# Design review: a nanobody against a Rhodococcus Imm50 protein

## The starting design

The target was an Imm50 family immunity protein from Rhodococcus, possibly a single domain of it, and the binder was a 125-residue nanobody. All structures and binding effects described here were computed, and none were measured.

Target sequence: MSWMDVLLDNRALRAVFGEVDPSLDDVDIHEVRLERDGGSLFLRLDLAEFPAVPPKKWVAQEANTVQIELELSSIHSLSIEGWGTERGARLGIQRNSNGLIELTCLNVPTITATGEWLSLRMMRAHKSLAR

Starting nanobody: QVQLQESGGGLVQAGGSLRLSCAASGHTGSILAMGWFRQAPGKEREFVGAISWSGGSASYADSVKDRFTISRDNAKNTVYLEMNNLKPEDTAVYYCAALIVEDEDDGPFVSAMYWGQGTQVTVSS

In silico complex, binder last:
Amino acid sequence: MSWMDVLLDNRALRAVFGEVDPSLDDVDIHEVRLERDGGSLFLRLDLAEFPAVPPKKWVAQEANTVQIELELSSIHSLSIEGWGTERGARLGIQRNSNGLIELTCLNVPTITATGEWLSLRMMRAHKSLAR
Amino acid sequence: QVQLQESGGGLVQAGGSLRLSCAASGHTGSILAMGWFRQAPGKEREFVGAISWSGGSASYADSVKDRFTISRDNAKNTVYLEMNNLKPEDTAVYYCAALIVEDEDDGPFVSAMYWGQGTQVTVSS
Repeated sequence: MSWMDVLLDNRALRAVFGEVDPSLDDVDIHEVRLERDGGSLFLRLDLAEFPAVPPKKWVAQEANTVQIELELSSIHSLSIEGWGTERGARLGIQRNSNGLIELTCLNVPTITATGEWLSLRMMRAHKSLAR
Repeated sequence: QVQLQESGGGLVQAGGSLRLSCAASGHTGSILAMGWFRQAPGKEREFVGAISWSGGSASYADSVKDRFTISRDNAKNTVYLEMNNLKPEDTAVYYCAALIVEDEDDGPFVSAMYWGQGTQVTVSS
């Protein structure tokens, strides 16, 4: 079962990545944001993988990195530990036996969160010099 | 300008039923999903349920599972909430929410969440 099946709608990611699910095992988390209204956790991150057949605009921009923003809404529980400049987080997203979405990050930061609604809020490409 | 218009709220006795509707208009991008949230007095807004627009699969909060049903009419850009066996604990302002693509000439994908103004549901004992 793919983490992308947990999204309310995954068509934008499918349009870019096709049948390949981008890995969450080595993502770079740039922002963790909490909004009290709506009880939401936002993660803005760079994916480790770039699509094999990228959109023409991304090629024209010389992009090599896909950045997404995910929103986990109606948070029931949240723990965040550690924040720093380390790169390469292992992010896990799955629906648990209670029907809640469980989001975990095993590296720095260490994140454990549960919520009810997961959505893709932004997807764009950019050129990362770390590549 | 995107607008979400809720209707169908009101006063009902415990054990009763209500049907809420929410129509989306003024959007230029595709609707990705629509759903319902609620906010009781003195409490934070909480998720009730949502439905994927293309696939039609729905998910629900545990507190309303088996009592509430979400459906959509893609042609009318409308989501519905059928509420059965209502309890006083269901008393709240019910908000419609929609996740809609915000296309830009140069951007590959951006979506935004839109909210209705809410409709009051009151369940008397």

Residues are numbered sequentially along each chain, without an antibody numbering scheme.

In the starting model, the binder's CDR3 lay along the target strand that runs from E116 to R124. Binder F109 and S111 formed backbone hydrogen bonds with target M123 and R121, while binder D106 made a salt bridge with target K57. Binder F37, A50 and M113 gathered around target W117, and CDR1 and CDR2 met the target near L8, D9 and R11.

Each step applied one or two substitutions to the baseline, meaning the best design up to that point.

## The base of CDR3

Step 1 was M113R, replacing a methionine that packed against target W117. Binding under M113R was predicted to improve. The arginine formed a salt bridge with target E71 and a hydrogen bond with target S73. Elsewhere, binder F109 and W115 picked up target R121 and D37, respectively, and binder A33 lost target L8. Arginine probably suited the site because it kept a long, flexible stem and added a charge complementary to E71. M113R entered the baseline.

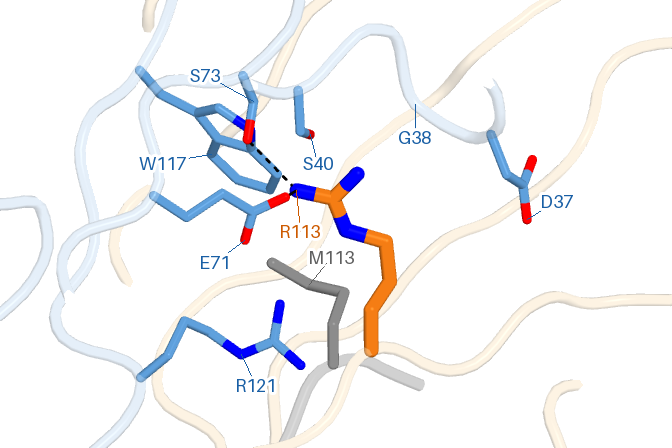
M113R near target E71, S73 and W117, with the old side chain gray, the new one orange and target residues blue. Throughout, dashed lines are the polar contacts of just the one model drawn; only those that persist from model to model count as bonds in the text.

Step 2 combined G107M and R113D. Binder G107 had only grazed target K57, whereas R113 held target E71 and S73. The predicted effect was much weaker binding, and no reliable pose emerged. Aspartate would bring a negative charge toward E71, and methionine could restrict the loop at 107, but their effects could not be separated.

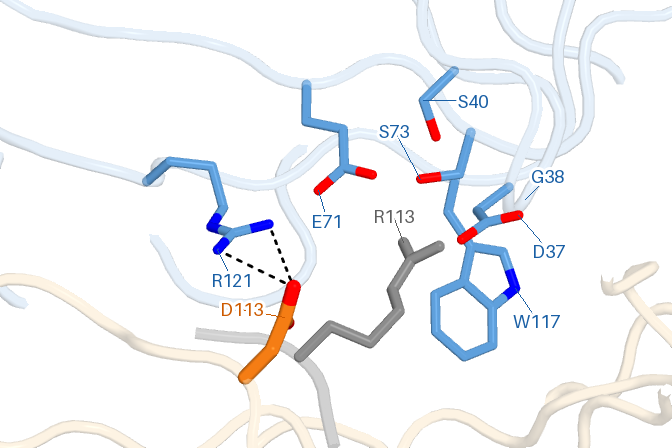
R113D, shown with target D37, E71, S73 and W117.

Step 3 tried R113S alone, removing the same side chain from target E71 and S73. Modelled binding deteriorated sharply against the baseline, and the nanobody could not be placed with confidence. The original methionine had supported a pose without any salt bridge, so serine probably lacked reach and bulk as well as charge.

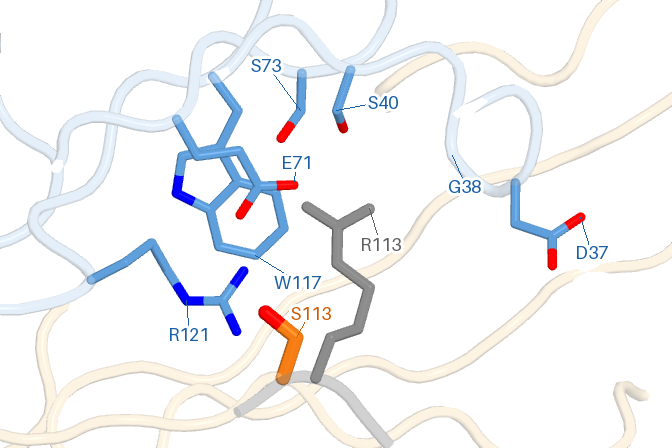
R113S, shown with target S40, E71, S73 and W117.

## CDR1, CDR2 and the strand-facing side of CDR3

Step 4 made S54D in CDR2, where the serine lightly touched target D9 and R11. Following this substitution, the complex showed impaired predicted binding. The aspartate did form a salt bridge with R11, and binder A33 and F47 gained packing on target L8 and W117, though binder W115 lost target D37. Repulsion from nearby D9, or the cost of stripping water from the carboxylate, may have outweighed the new ion pair.

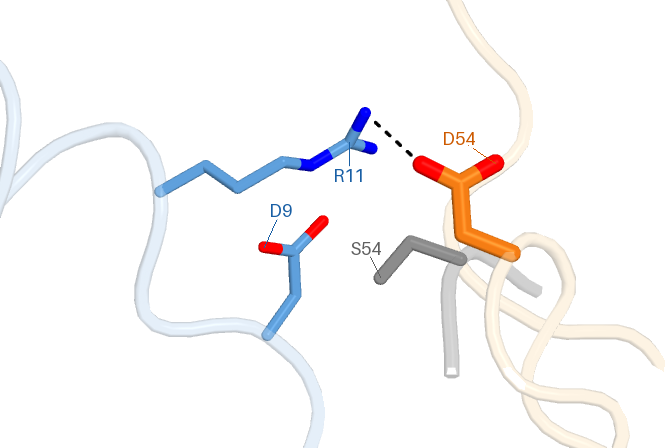
S54D beside target D9 and R11.

Step 5 was V110I, at a CDR3 valine that brushed target R121 and M122. Binding under V110I was predicted to be roughly preserved. Isoleucine touched the same residues just as lightly, so its extra carbon apparently found little to fill. Binder A33 and F47 again gained packing, without clear benefit, and the baseline kept valine.

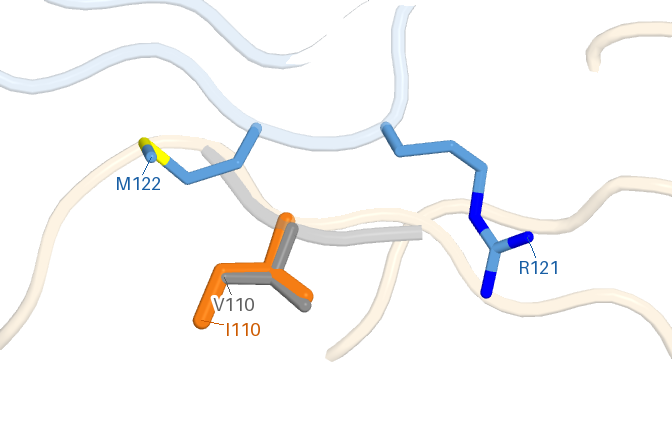
V110I beside target R121 and M122.

Step 6 paired A33G with F109L. Binder A33 rested on target W117, while F109 packed against target A12 and L120 through M123 and hydrogen-bonded to the M123 backbone. The expected effect was far weaker binding, with no dependable model of the complex. Both substitutions removed nonpolar surface. Losing the phenyl ring from such a broad contact was a plausible cause, although neither change was tested alone.

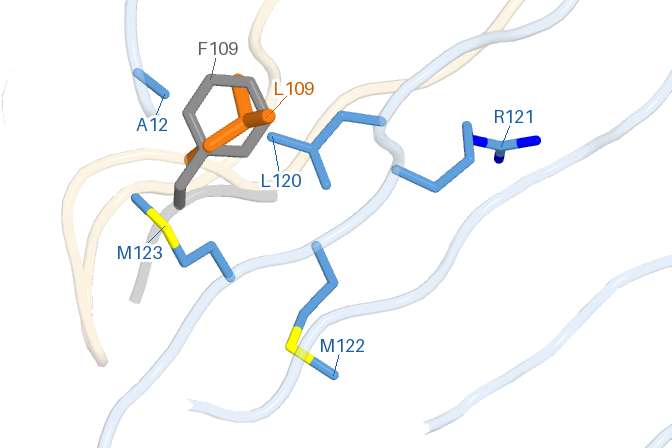
F109L among target A12, L120, R121, M122 and M123.

Step 7 introduced L99Y, where the leucine packed on target R121. Computed binding fell below the baseline. Tyrosine packed on target W117 and S119 instead, and binder A33, F47 and P108 gained contacts. However, binder F109 lost its packing on R121, S111 lost a backbone hydrogen bond to it, and R113 lost its bond to target S73. The larger ring seemed to unsettle the way CDR3 lay on the strand.

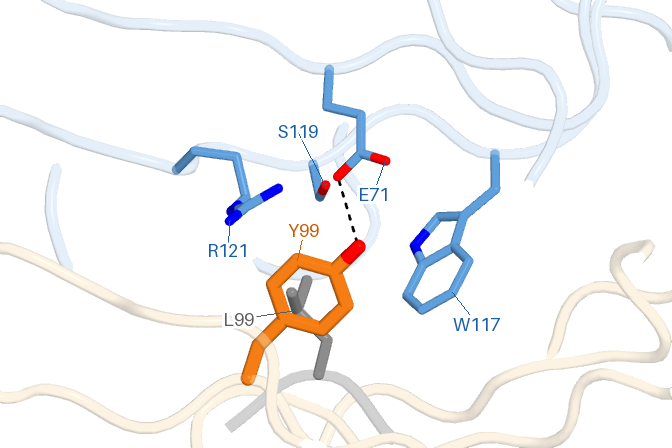
L99Y, shown with target E71, W117, S119 and R121.

Step 8 made S59F, at a CDR2 serine in marginal contact with target E116. Following S59F, the modelled complex bound less well. The phenylalanine reached target L8 and R95, and binder F47 gained target W117, but binder F109 lost target R121. The ring may have shifted the nanobody at the expense of CDR3, though the contacts gave no firm explanation.

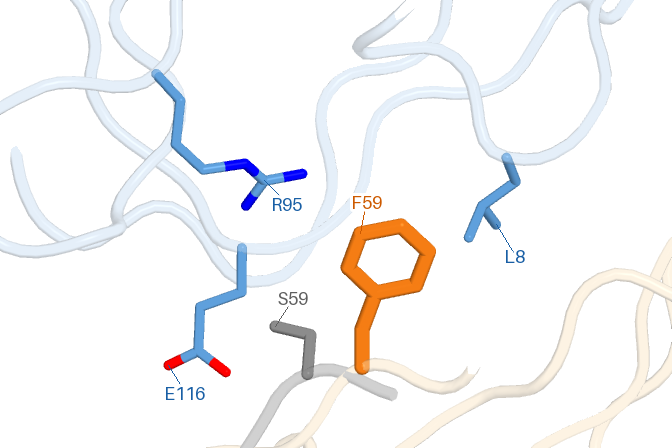
S59F near target L8, R95 and E116.

Step 9 was L99P, again replacing the leucine that lay against target R121. Binding under L99P was predicted to be severely impaired, and no trustworthy pose was found. Proline shortens the side chain, removes a backbone NH and constrains the chain, so it may have distorted the start of CDR3. Together with the tyrosine result, this suggested that a medium-sized aliphatic side chain fitted best.

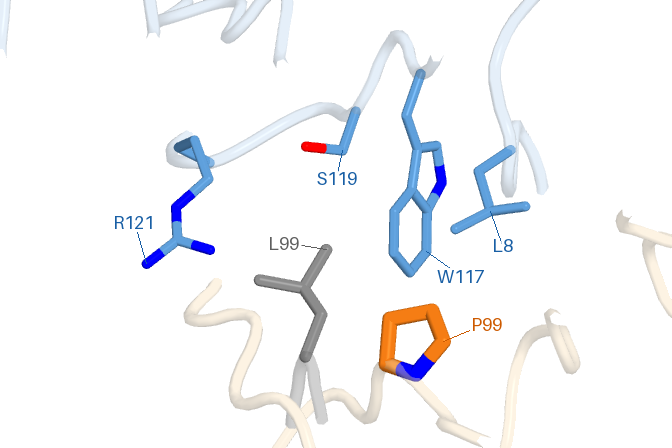
L99P, shown with target L8, W117, S119 and R121.

## Position 113 and target E71

Step 10 tried R113N on the arginine that bonded to target E71 and S73. The computed effect was much weaker binding, without a credible docked arrangement. Asparagine can donate hydrogen bonds, but like serine it is short and neutral, and it probably could not span the gap.

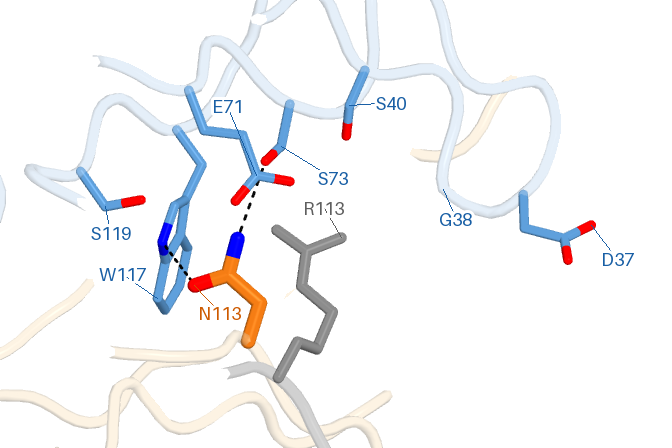
R113N, shown with target E71, S73, W117 and S119.

Step 11 combined V110S and R113Y, changing both the light contact with target R121 and M122 and the bonds to target E71 and S73. Predicted binding dropped far below the baseline, and the pose became uncertain. Tyrosine offers bulk but lacks arginine's charge and methionine's flexibility, which may explain the loss. Serine at 110 could also have contributed.

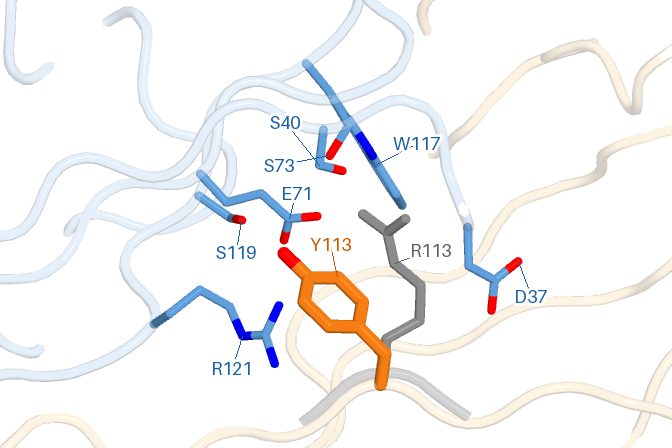
R113Y laid onto the earlier design's pose, with target E71, S73, W117 and R121.

## The CDR3 tip and the surroundings of target W117

Step 12 was P108V, replacing a proline that packed on target R124. Following P108V, the complex showed greatly improved predicted binding. The valine itself only skimmed target K57, W58 and M123. However, binder D106 gained packing on K57 and a hydrogen bond to its backbone, and binder A33 regained target L8. The benefit was probably indirect, with removal of the proline ring letting the loop settle against the target helix. P108V was carried forward.

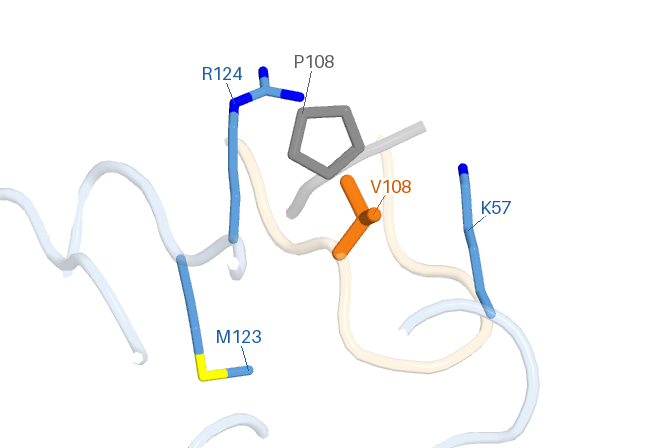
P108V near target K57, M123 and R124.

Step 13 paired S57R with A112E. Binder S57 had no consistent target contact, and A112 barely reached target R121. Binding under the pair was predicted to improve. E112 formed a salt bridge with R121, while R57 packed on target W117 despite lying near the like-charged target R95. Binder E44 and S59 gained packing on target R36 and W117, respectively. Binder D106, R113 and W115 lost contacts with target K56, S73 and G38, in that order. Either the ion pair or the added cover on W117 could have driven the gain, and both substitutions joined the baseline.

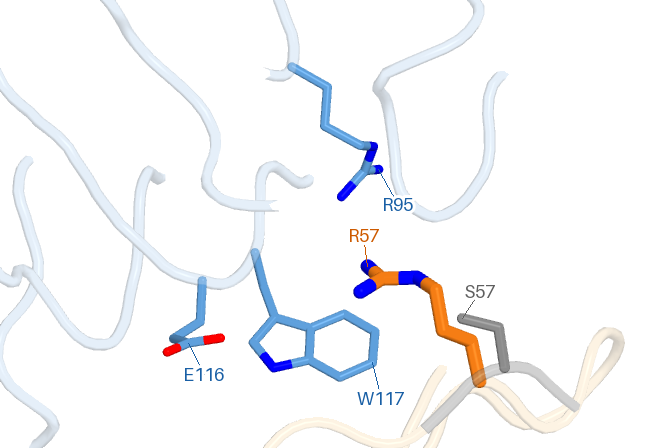
S57R near target R95, E116 and W117.

Step 14 made F109P. The phenylalanine packed on target A12, L120 and M123 and shared a backbone hydrogen bond with M123. The expected effect was far weaker binding, and no convincing pose remained. Proline removes both the aromatic ring and the backbone NH, so it probably compromised packing and strand pairing together.

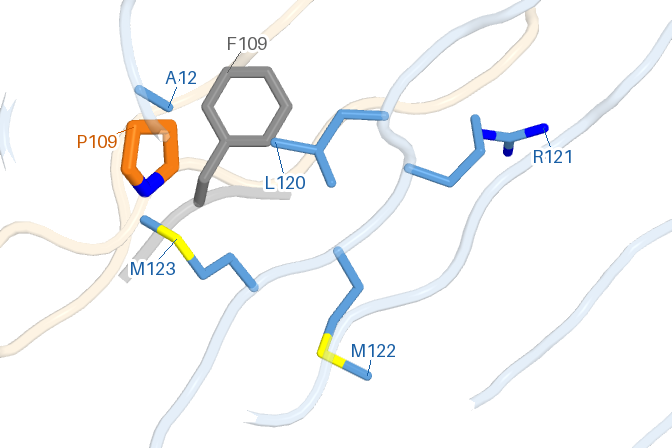
F109P laid onto the earlier design's pose, with target A12, L120, M122 and M123.

Step 15 combined R57P and D106N. Binder R57 lay on target W117 near R95, and D106 packed on target K57 and hydrogen-bonded to its backbone. Modelled binding declined relative to the baseline. P57 made no lasting contact, and binder S52 and S59 lost interactions with W117. N106 still packed on K57, but its hydrogen bond now ran from its own backbone to target W58. Reduced cover on W117 and the loss of a negative charge near K57 were both plausible causes.

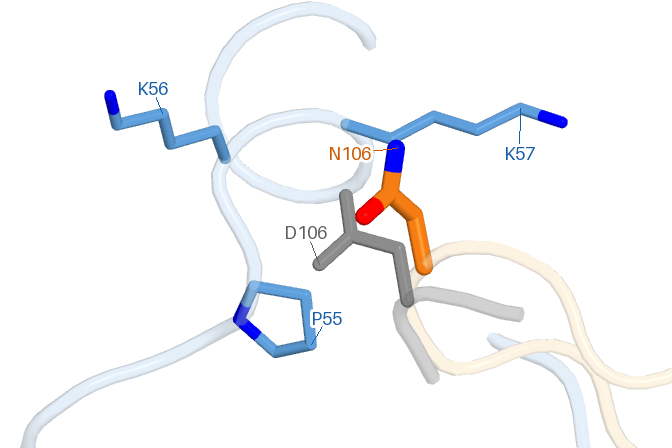
D106N beside target P55, K56 and K57.

Step 16 was G107S, at a glycine that lightly touched target V16, P55, W58, M123 and R124. Following G107S, predicted binding was impaired. Serine packed on target K57 and W58 and made a backbone hydrogen bond to W58, but binder D106 lost its hold on K57. Glycine probably allowed a loop shape that even a small side chain disturbed.

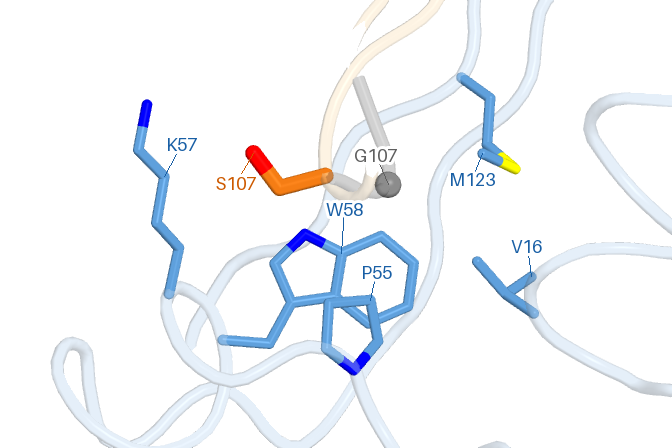
G107S near target P55, K57, W58 and M123.

## The final design

The best design came from step 13 and carried S57R, P108V, A112E and M113R. It was predicted to bind far better than the starting nanobody, with a confidently modelled interface.

Final nanobody: QVQLQESGGGLVQAGGSLRLSCAASGHTGSILAMGWFRQAPGKEREFVGAISWSGGRASYADSVKDRFTISRDNAKNTVYLEMNNLKPEDTAVYYCAALIVEDEDDGVFVSERYWGQGTQVTVSS

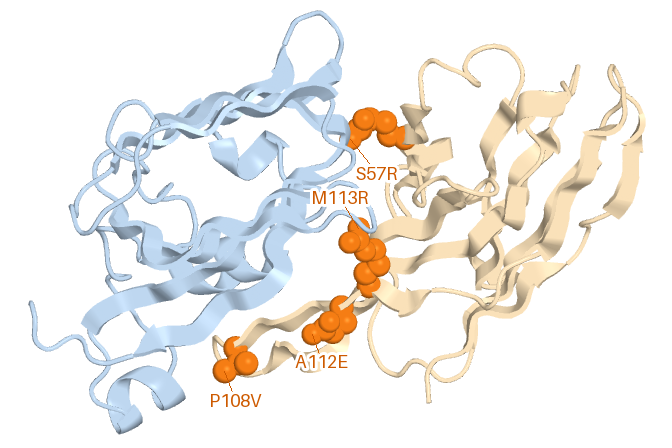
The final complex, with the target pale blue, the binder pale orange and side chains that differ from the start as orange spheres.

## What the target wants from a binder

The predictions favored a CDR3 paired backbone to backbone with target R121 and M123 through binder S111 and F109. The large nonpolar ring at 109 covered target A12, L120 and M123, and leucine was preferred at 99 beside target R121. Binder 113 was best served by a long, positive side chain reaching target E71. At the loop tip, glycine at 107 and valine at 108 were favored, apparently because they let D106 engage target K57. Binder 110 accepted valine or isoleucine.

Glutamate at binder 112, facing target R121, and arginine at binder 57, on target W117, were favored as a pair. Binder A50, S52 and S59 also covered W117, while framework E44 and R45 formed salt bridges with target R36 and D37.

The predictions argued against short side chains at binder 113, proline at 99, 108 or 109, tyrosine at 99, phenylalanine at 59, aspartate at 54 and serine at 107. Several of these made new contacts and still lowered predicted binding, so an added contact is best judged alongside what its neighbors lose.